# Substitutions in a minibinder against oxalurate catabolism protein HpxZ

The target, HpxZ: MNTEEINRPDVLDAVTAAFNRYEQALTGNDIAVLDALFWHDARTVRLGAGENLYGIDEIRAFRAARPSAGLDRTLQNTVITTFGDAFAVCSTEFTRAGTEKIGRQQQTWVKFPSGWRIVAAQVSLMS

The starting minibinder, 79 residues long: NAYDDLSEEQLDIAQEFILLQFERYRPQYSTPESEASYRRLADLNRRFKAGERSEAFRQQIREALQWFRDNLGFGQYPS

Computed backbone of the complex, before any changes:
């Protein structure tokens, strides 16, 4: 991979917009947009702080059944890196009112003909 | 209770999700208390599937779901 293929401005802008749309949908509990931003495939994986989800069907069930309270959060130290025109990693820290722990989230994004999609996600809390 | 605002459809999904997560990782979660809680939720789920829907019954489901959230962390960190 040539260095000039990393963080091409147009690719970085597109992924940044998708990442921001995810955050708006999360805090607004927009389940339809959150589902649309995940890859609809049996191989999609989301490892949460309290659960492990294998395949889009489990991810959909989790979102449909989760309580809507406590979704607001503040992001810090966000890093978005794109590699070529179809692959990206988005990393961020986050905090929530009422908790002392710092959360961390990492998402792997791939561009399909239909747009950018999360193919893998992980969330953890610092102890 | 974190589940107070869930619809019947969402309560159905939440019950199935939590039962599956416990079953998948039972060796990691199993204690006398967690197994008793699992059996309680499984019984409530059978009755829910059979059509039981009173408000008192739905409250029992919410309390059973809350136990898993509070004690095993299920669904506690949305992202």
């Amino acid at each position: 991979m040539n260095t000039e293929e990393i963080n091409r401005p147009d690719v970085l802008d597109a992924v940044t917009a998708a990442f921001n749309r995810y955050e708006q949908a999360l805090t607004g509990n927009d389940i339809a947009v959150l589902d649309a931003l995940f890859w609809h495939d049996a191989r999609t994986v989301r490892l949460g702080a309290g659960e492990n989800l294998y395949g889009i069907d489990e991810i959909r069930a989790f979102r449909a059944a989760r309580p809507s309270a406590g979704l607001d959060r503040t992001l810090q130290n966000t890093v978005i890196t794109t590699f070529g025109d179809a692959f990206a990693v988005c990393s961020t820290e986050f905090t929530r009112a009422g908790t002392e722990k710092i959360g961390r989230q990492q998402q792997t994004w791939v561009k399909f003909p239909s747009g950018w999609r999360i193919v893998a996600a992980q969330v953890s809390l610092m102890s | 209770n974190a589940y107070d605002d869930l619809s019947e459809e969402q309560l159905d999904i939440a019950q199935e999700f939590i039962l599956l997560q416990f079953e998948r990782y039972r060796p990691q979660y199993s204690t006398p208390e967690s197994e008793a809680s699992y059996r309680r939720l499984a019984d409530l789920n059978r009755r829910f599937k059979a059509g039981e829907r009173s408000e008192a019954f739905r409250q029992q489901i919410r309390e059973a779901l809350q136990w898993f959230r509070d004690n095993l962390g299920f669904g506690q960190y949305p992202s």

The site ran from a target strand (N52 to Y54), across a helix face (E58, A61, F62, A64, A65) and the loop around P67, to a patch including Y22, R46, R96, Q105, V123 and L125. The binder laid helix 1 against the target's helix and strand, rested its N-terminal loop on P67, and extended its C-terminal tail into the patch.

All structures and binding outcomes here were computed, not measured. Each step was built on, and compared with, the best design so far, called the reference.

## Step 1: I13W

Consider I13W, in binder helix 1. Relative to the starting design, predicted affinity was neither raised nor lowered, and the substitution was not kept. Isoleucine had packed against target A61, A64 and A65; tryptophan held A61 and A64 but lost A65, while contacts elsewhere were both gained and lost. This alanine-rich face probably offered a large ring little extra surface to bury.

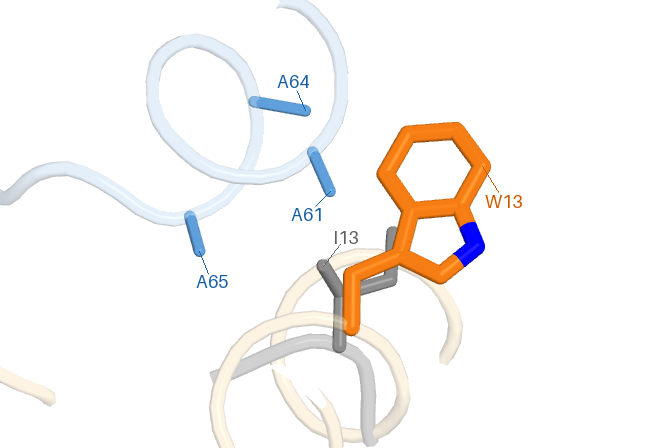
I13W beside target A61, A64 and A65, with the old side chain gray, the new one orange and target residues blue. Here and below, any dashes link polar atoms that lie close in one sampled model; some don't hold up in repeat predictions, and the text doesn't count them.

## Step 2: Y25S and P78A

The predicted affinity of the Y25S and P78A variant came out behind the reference, and the pair was dropped. In helix 1, Y25 had packed against and hydrogen-bonded to target N52; in the tail, P78 had lain against target R66, L71 and R96. The variant could not be placed reliably. Both smaller side chains plausibly gave up packing, but their effects could not be separated.

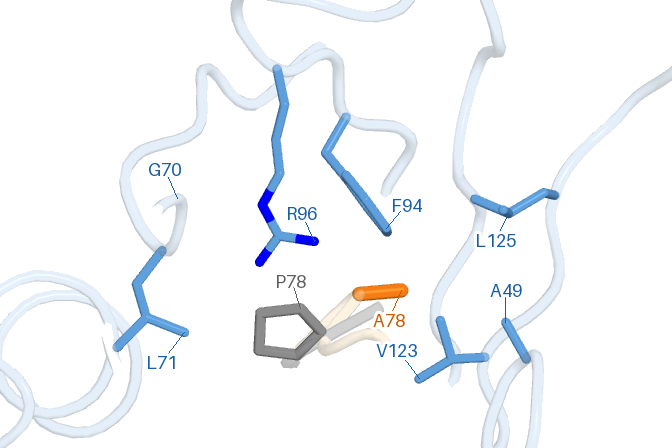
P78A with target residues including L71, F94, R96 and L125.

## Step 3: R24M

Taken on its own, R24M in helix 1 appeared to disfavor modelled binding, so arginine stayed. It had formed a salt bridge with target E58 and a hydrogen bond to the backbone of target N52. Methionine's uncharged side chain can replace neither, which was the likely cost, although the variant gave no trustworthy structure to confirm it.

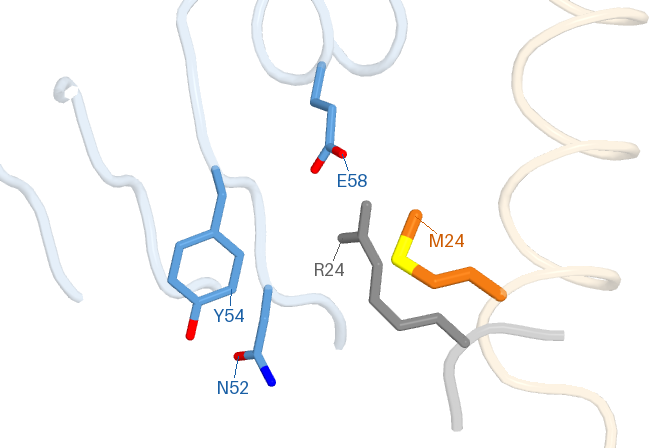
R24M with target N52, Y54 and E58.

## Step 4: R69Y and G75Y

When R69Y and G75Y were applied, predicted binding went up, and this variant became the reference. In helix 3, R69 had grazed target P67, whereas Y69 found no steady partner. In the tail, G75 had made a backbone hydrogen bond to target E51. Y75 instead bonded to the backbone of target F62 and packed against F62, A65, R66 and P67, while binder A14 lost target A65. The visible gains were at position 75, but the paired change could not establish which substitution helped.

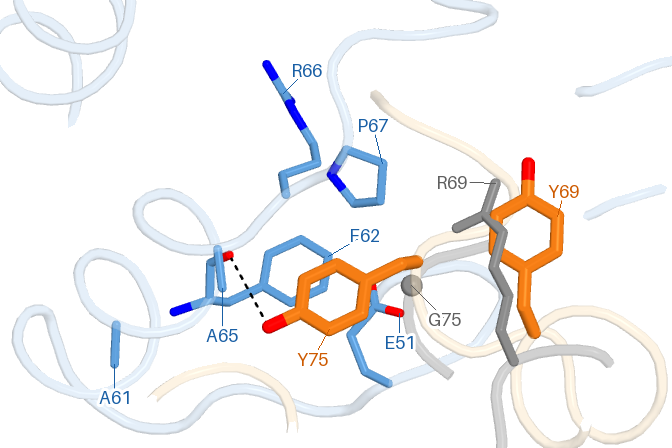
G75Y and R69Y with target E51, A61, F62, A65, R66 and P67.

## Step 5: F17L and Y77F

Adding F17L and Y77F made predicted binding no different, and neither was kept. In helix 1, leucine exchanged F17's contacts with target E51, L53 and F62 for A61. In the tail, F77 still lay against target A49 and L125, suggesting that this packing needed no hydroxyl. Binder Y75 also changed partners and Q21 bonded to the target G50 backbone, so gains and losses may have cancelled.

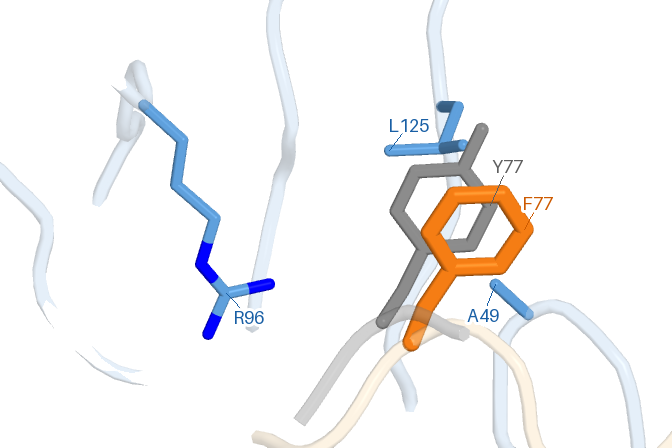
Y77F with target A49, R96 and L125.

## Step 6: Q10V and A14T

With Q10V and A14T, both in helix 1, the modelled association deteriorated sharply, and the reference stood. Q10 had hydrogen-bonded to the backbone of target A64, and A14 had just reached target A65. No dependable complex emerged. Valine and threonine are both β-branched and less suited to helices, so they may have unsettled helix 1, though neither could be blamed individually.

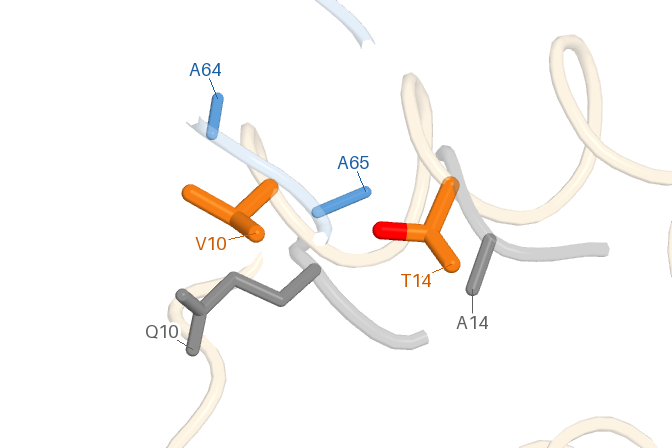
Q10V and A14T with target A64 and A65.

## Step 7: Q21R

Consider Q21R, further along helix 1. Predicted affinity was lowered relative to the reference, and glutamine was retained. Q21 had hydrogen-bonded to the backbone of target N52. A longer, charged side chain may have fitted poorly there, particularly a turn away from binder R24, but the variant's placement was too uncertain to tell.

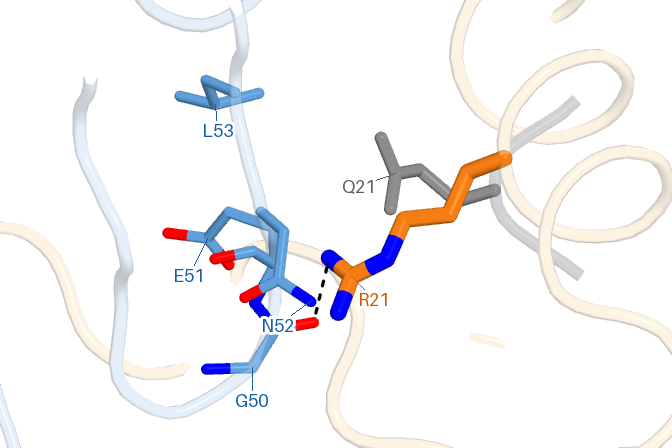
Q21R with target G50, E51, N52 and L53.

## Step 8: L6F and L72Q

The computed affinity of the L6F and L72Q variant came out even with the reference, which was unchanged. In the N-terminal loop, F6 packed against target A65 and P67, which leucine had only brushed. In helix 3, Q72 lost leucine's faint contact with target G50. Binder I13 and Y69 gained packing, but Q10 lost its hydrogen bond to target A64, perhaps offsetting the gains.

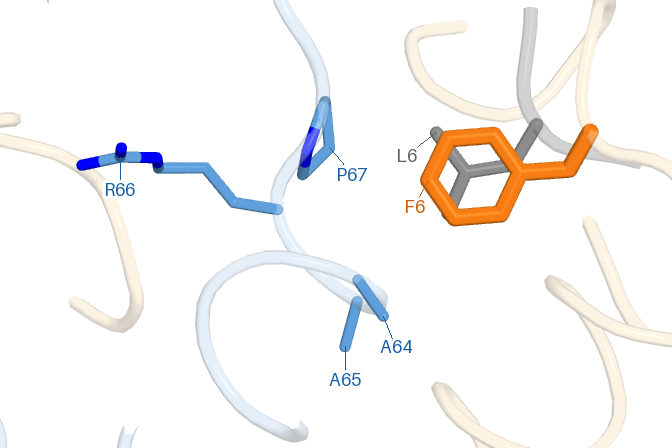
L6F with target A64, A65, R66 and P67.

## Step 9: I13Y

By itself, I13Y appeared to disfavor predicted binding and was discarded. Isoleucine in this reference rested on target A65, whereas tyrosine lay against A61 and A64. Tryptophan had made the same contacts without penalty in step 1, so neither bulk nor these contacts explained the loss. The tyrosine hydroxyl, or the background that now included binder Y69 and Y75, may have mattered.

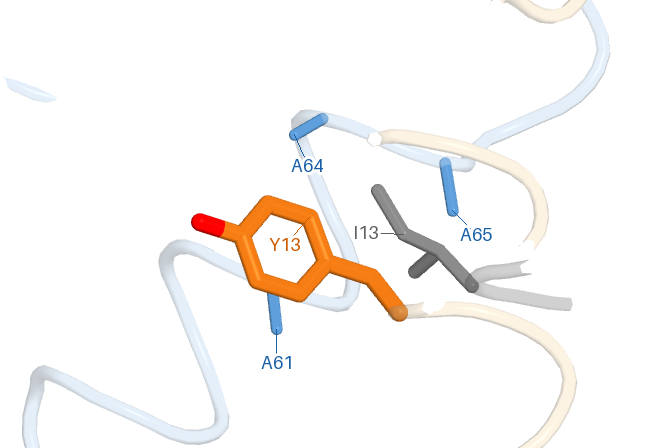
I13Y with target A61, A64 and A65.

## Step 10: S79G

When S79G was applied at the binder's C terminus, predicted binding rose, giving a new reference. Serine had hydrogen-bonded to target R46 and packed against V123, with its backbone bonded to Y22 and Q105. Glycine engaged Y22, R46 and Q105 through backbone alone.

Binder Q76 and Y77 gained backbone hydrogen bonds to target R96 and R46, respectively, and binder F74 settled against target G50, although P78 lost its hold on R96. Glycine's small size and flexibility probably let the tail's main chain sit better among these polar groups.

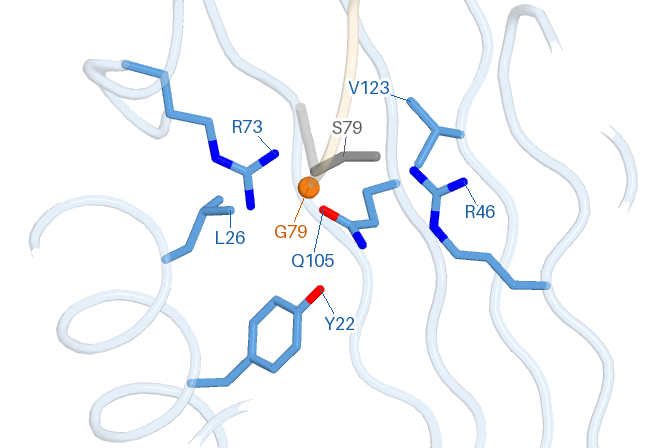
S79G with target Y22, L26, R46, R73, Q105 and V123.

## Step 11: L6H

Adding L6H left expected binding much the same, so it was not carried forward. Leucine had skimmed target A65, R66 and P67. Histidine hydrogen-bonded to the A65 backbone and packed against A65 and P67. A new hydrogen bond must repay the cost of displacing water, which may have left little net gain in this background.

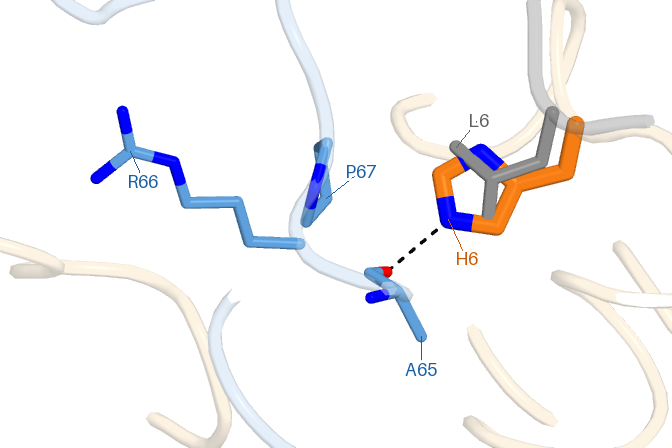
L6H with target A65, R66 and P67.

## Step 12: A2N and G73T

With A2N and G73T, the predicted association deteriorated greatly, and both were rejected. Near the binder's N terminus, A2 had packed against target P67; at the start of the tail, G73 had lightly touched target G50 and E51. The variant had no convincing bound arrangement. Threonine might have blocked a turn that required glycine, or asparagine might have suited the proline contact poorly.

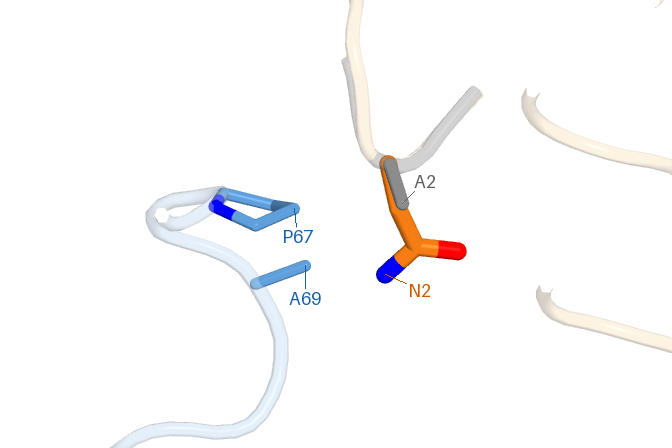
A2N, with the variant laid onto the earlier design's pose, beside target P67 and A69.

## Step 13: Q66A

Consider Q66A, in binder helix 3. Computed affinity fell relative to the reference, so glutamine stayed. Neither residue made steady contact with the target. Elsewhere, binder Y69 gained packing against target P67, and binder F74 lost it against target G50. These shifts did not clearly explain the result; an indirect effect on the tail's position was one possibility.

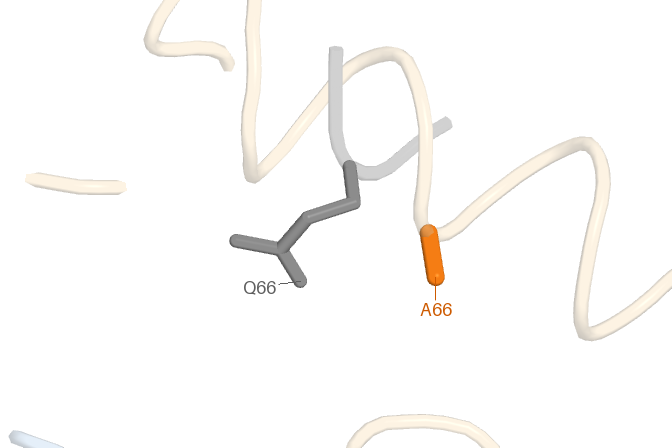
Q66A, with no target residue near enough to be drawn.

## Step 14: Q21N and F74I

The predicted affinity of the Q21N and F74I variant came out level with the reference, and the pair was set aside. The shorter N21 lost the hydrogen bond to the target N52 backbone, and I74, in the tail, loosened the packing against target G50. Both only grazed G50 and E51. Binder I13 also lost target A61, but a new hydrogen bond from binder Y69 to target R96 may have compensated.

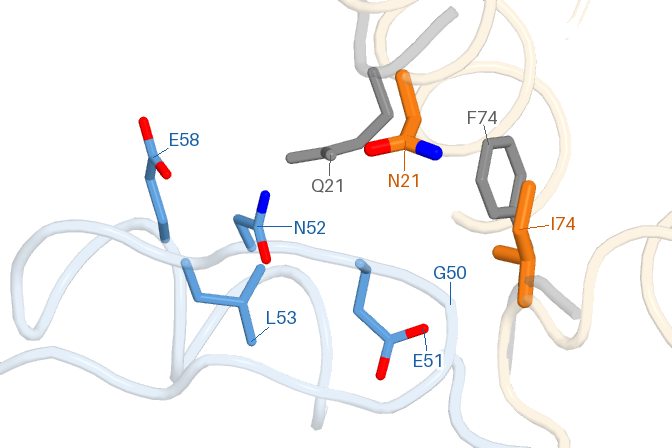
Q21N and F74I with target G50, E51, N52, L53 and E58.

## Step 15: A14M and P78L

Taken together, A14M and P78L appeared to disfavor modelled binding and were not kept. M14 packed against target F62 and A65, where alanine had scarcely reached A65. L78 left proline's site on target F62, R66 and L71 for A49, F94, R96, V123 and L125, with backbone hydrogen bonds to R73 and R96. The binder shifted, and its F17 lost target E51 and L53. The larger side chains seemingly won new contacts at the expense of the existing fit.

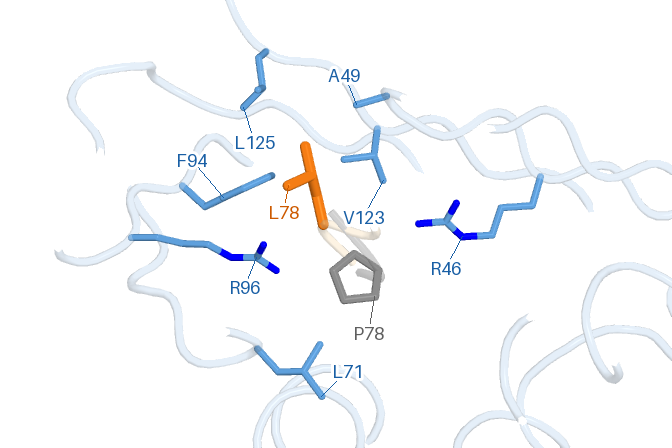
P78L with target R46, A49, L71, F94, R96, V123 and L125.

## Step 16: Y75G

When Y75G restored the original glycine, predicted binding went up, and this design became the reference. The backbone hydrogen bond to target E51 survived, while tyrosine's contacts with target F62, A65, R66 and P67 disappeared. Binder A14, Y69 and P78 gained packing against target A65, P67 and L26, respectively, so the ring may have been crowding its neighbours. This hinted that R69Y had supplied the gain in step 4, although S79G had since altered the tail.

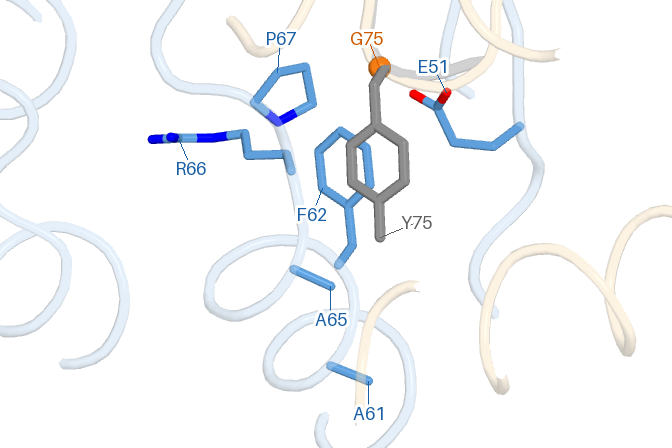
Y75G with target E51, A61, F62, A65, R66 and P67.

## Step 17: D5E

Adding D5E to the N-terminal loop made predicted binding no different, and aspartate remained. D5 had hydrogen-bonded to target S68, which the longer glutamate only brushed. That bond was probably worth little, as is common for polar contacts between loops.

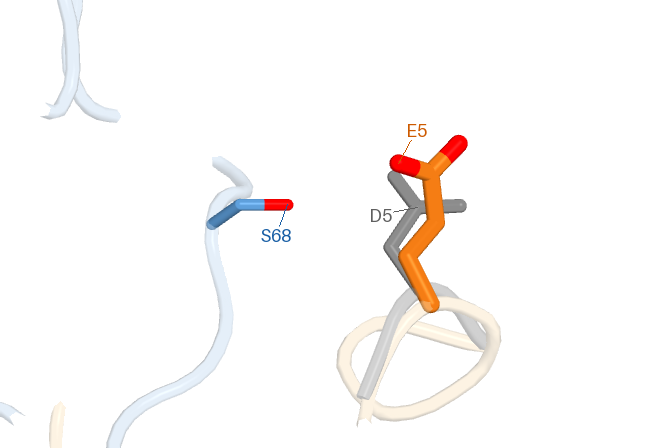
D5E with target S68.

## Step 18: L6H and F74I

With L6H and F74I, the modelled association improved, and both entered the reference. H6 replaced leucine's glancing contacts with a hydrogen bond to the target A65 backbone, while I74, like F74 in the preceding reference, only skimmed target G50 and E51. Binder F17 gained packing against target A61 and A65; binder Q10 lost its bond to target A64, and P78 lost target L26.

Both substitutions had appeared in neutral steps, L6H alone and F74I with Q21N, while Y75 was present. The benefit could therefore have depended on their pairing or on the restored G75.

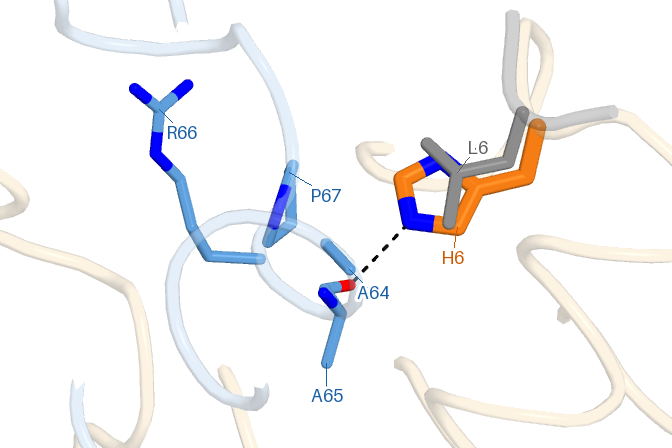
L6H with target A64, A65, R66 and P67.

## Step 19: P27D

Consider P27D, in binder helix 1. Predicted affinity was essentially unchanged, and so was the reference. Neither proline nor aspartate held any steady contact with the target, which probably explained why so different a side chain was tolerated.

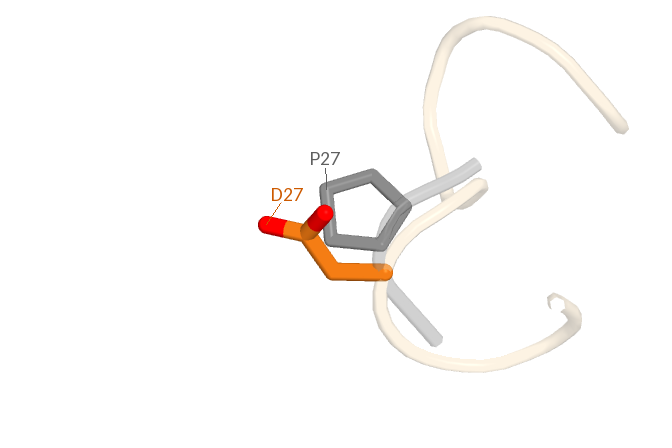
P27D, with no target residue close enough to be shown.

## The final design

The best design was the reference from step 18, carrying L6H, R69Y, F74I and S79G, with position 75 back at glycine. Its predicted binding was far better than that of the start, and its interface was modelled with confidence.

Its sequence: NAYDDHSEEQLDIAQEFILLQFERYRPQYSTPESEASYRRLADLNRRFKAGERSEAFRQQIREALQWFYDNLGIGQYPG

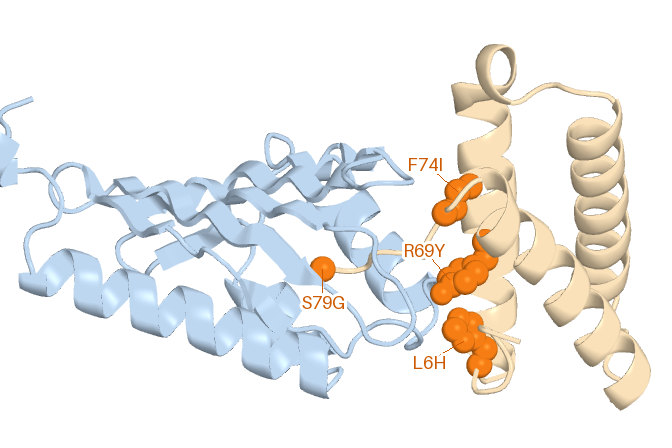
The whole final complex, with the target pale blue, the binder pale orange and side chains that differ from the start as orange spheres.

## What HpxZ wants from a binder

The predictions favored a helix with a hydrophobic face, in which binder I13, A14 and F17 covered target L53, A61, F62, A64 and A65. Larger residues at 13 or 14 brought no gain in any variant tried. Further along, the interface was polar: binder R24 paired with target E58, and both R24 and Y25 hydrogen-bonded to target N52. Single substitutions supported arginine over methionine at 24, and glutamine over arginine at 21.

In the tail, the predictions favored glycine at 75 and 79, with the main chain bonding to target Y22, R46, E51, R96 and Q105. Between those glycines, an aromatic ring at 77 covered target A49 and L125, and P78 lay against target R66 and L71. Binder A2, Y3 and Y69 gathered around target P67, and H6 bonded to the target A65 backbone, though histidine accompanied a gain only in combination.

The predictions argued against tyrosine at binder position 13 and alanine at 66. Less certainly, because the substitutions came in pairs, they also argued against replacing A2, Y25 or P78, and against β-branched residues at 10, 14 or 73. Overall, they favored a closely seated helix and a tail with its backbone free to hydrogen-bond, rather than added side-chain bulk.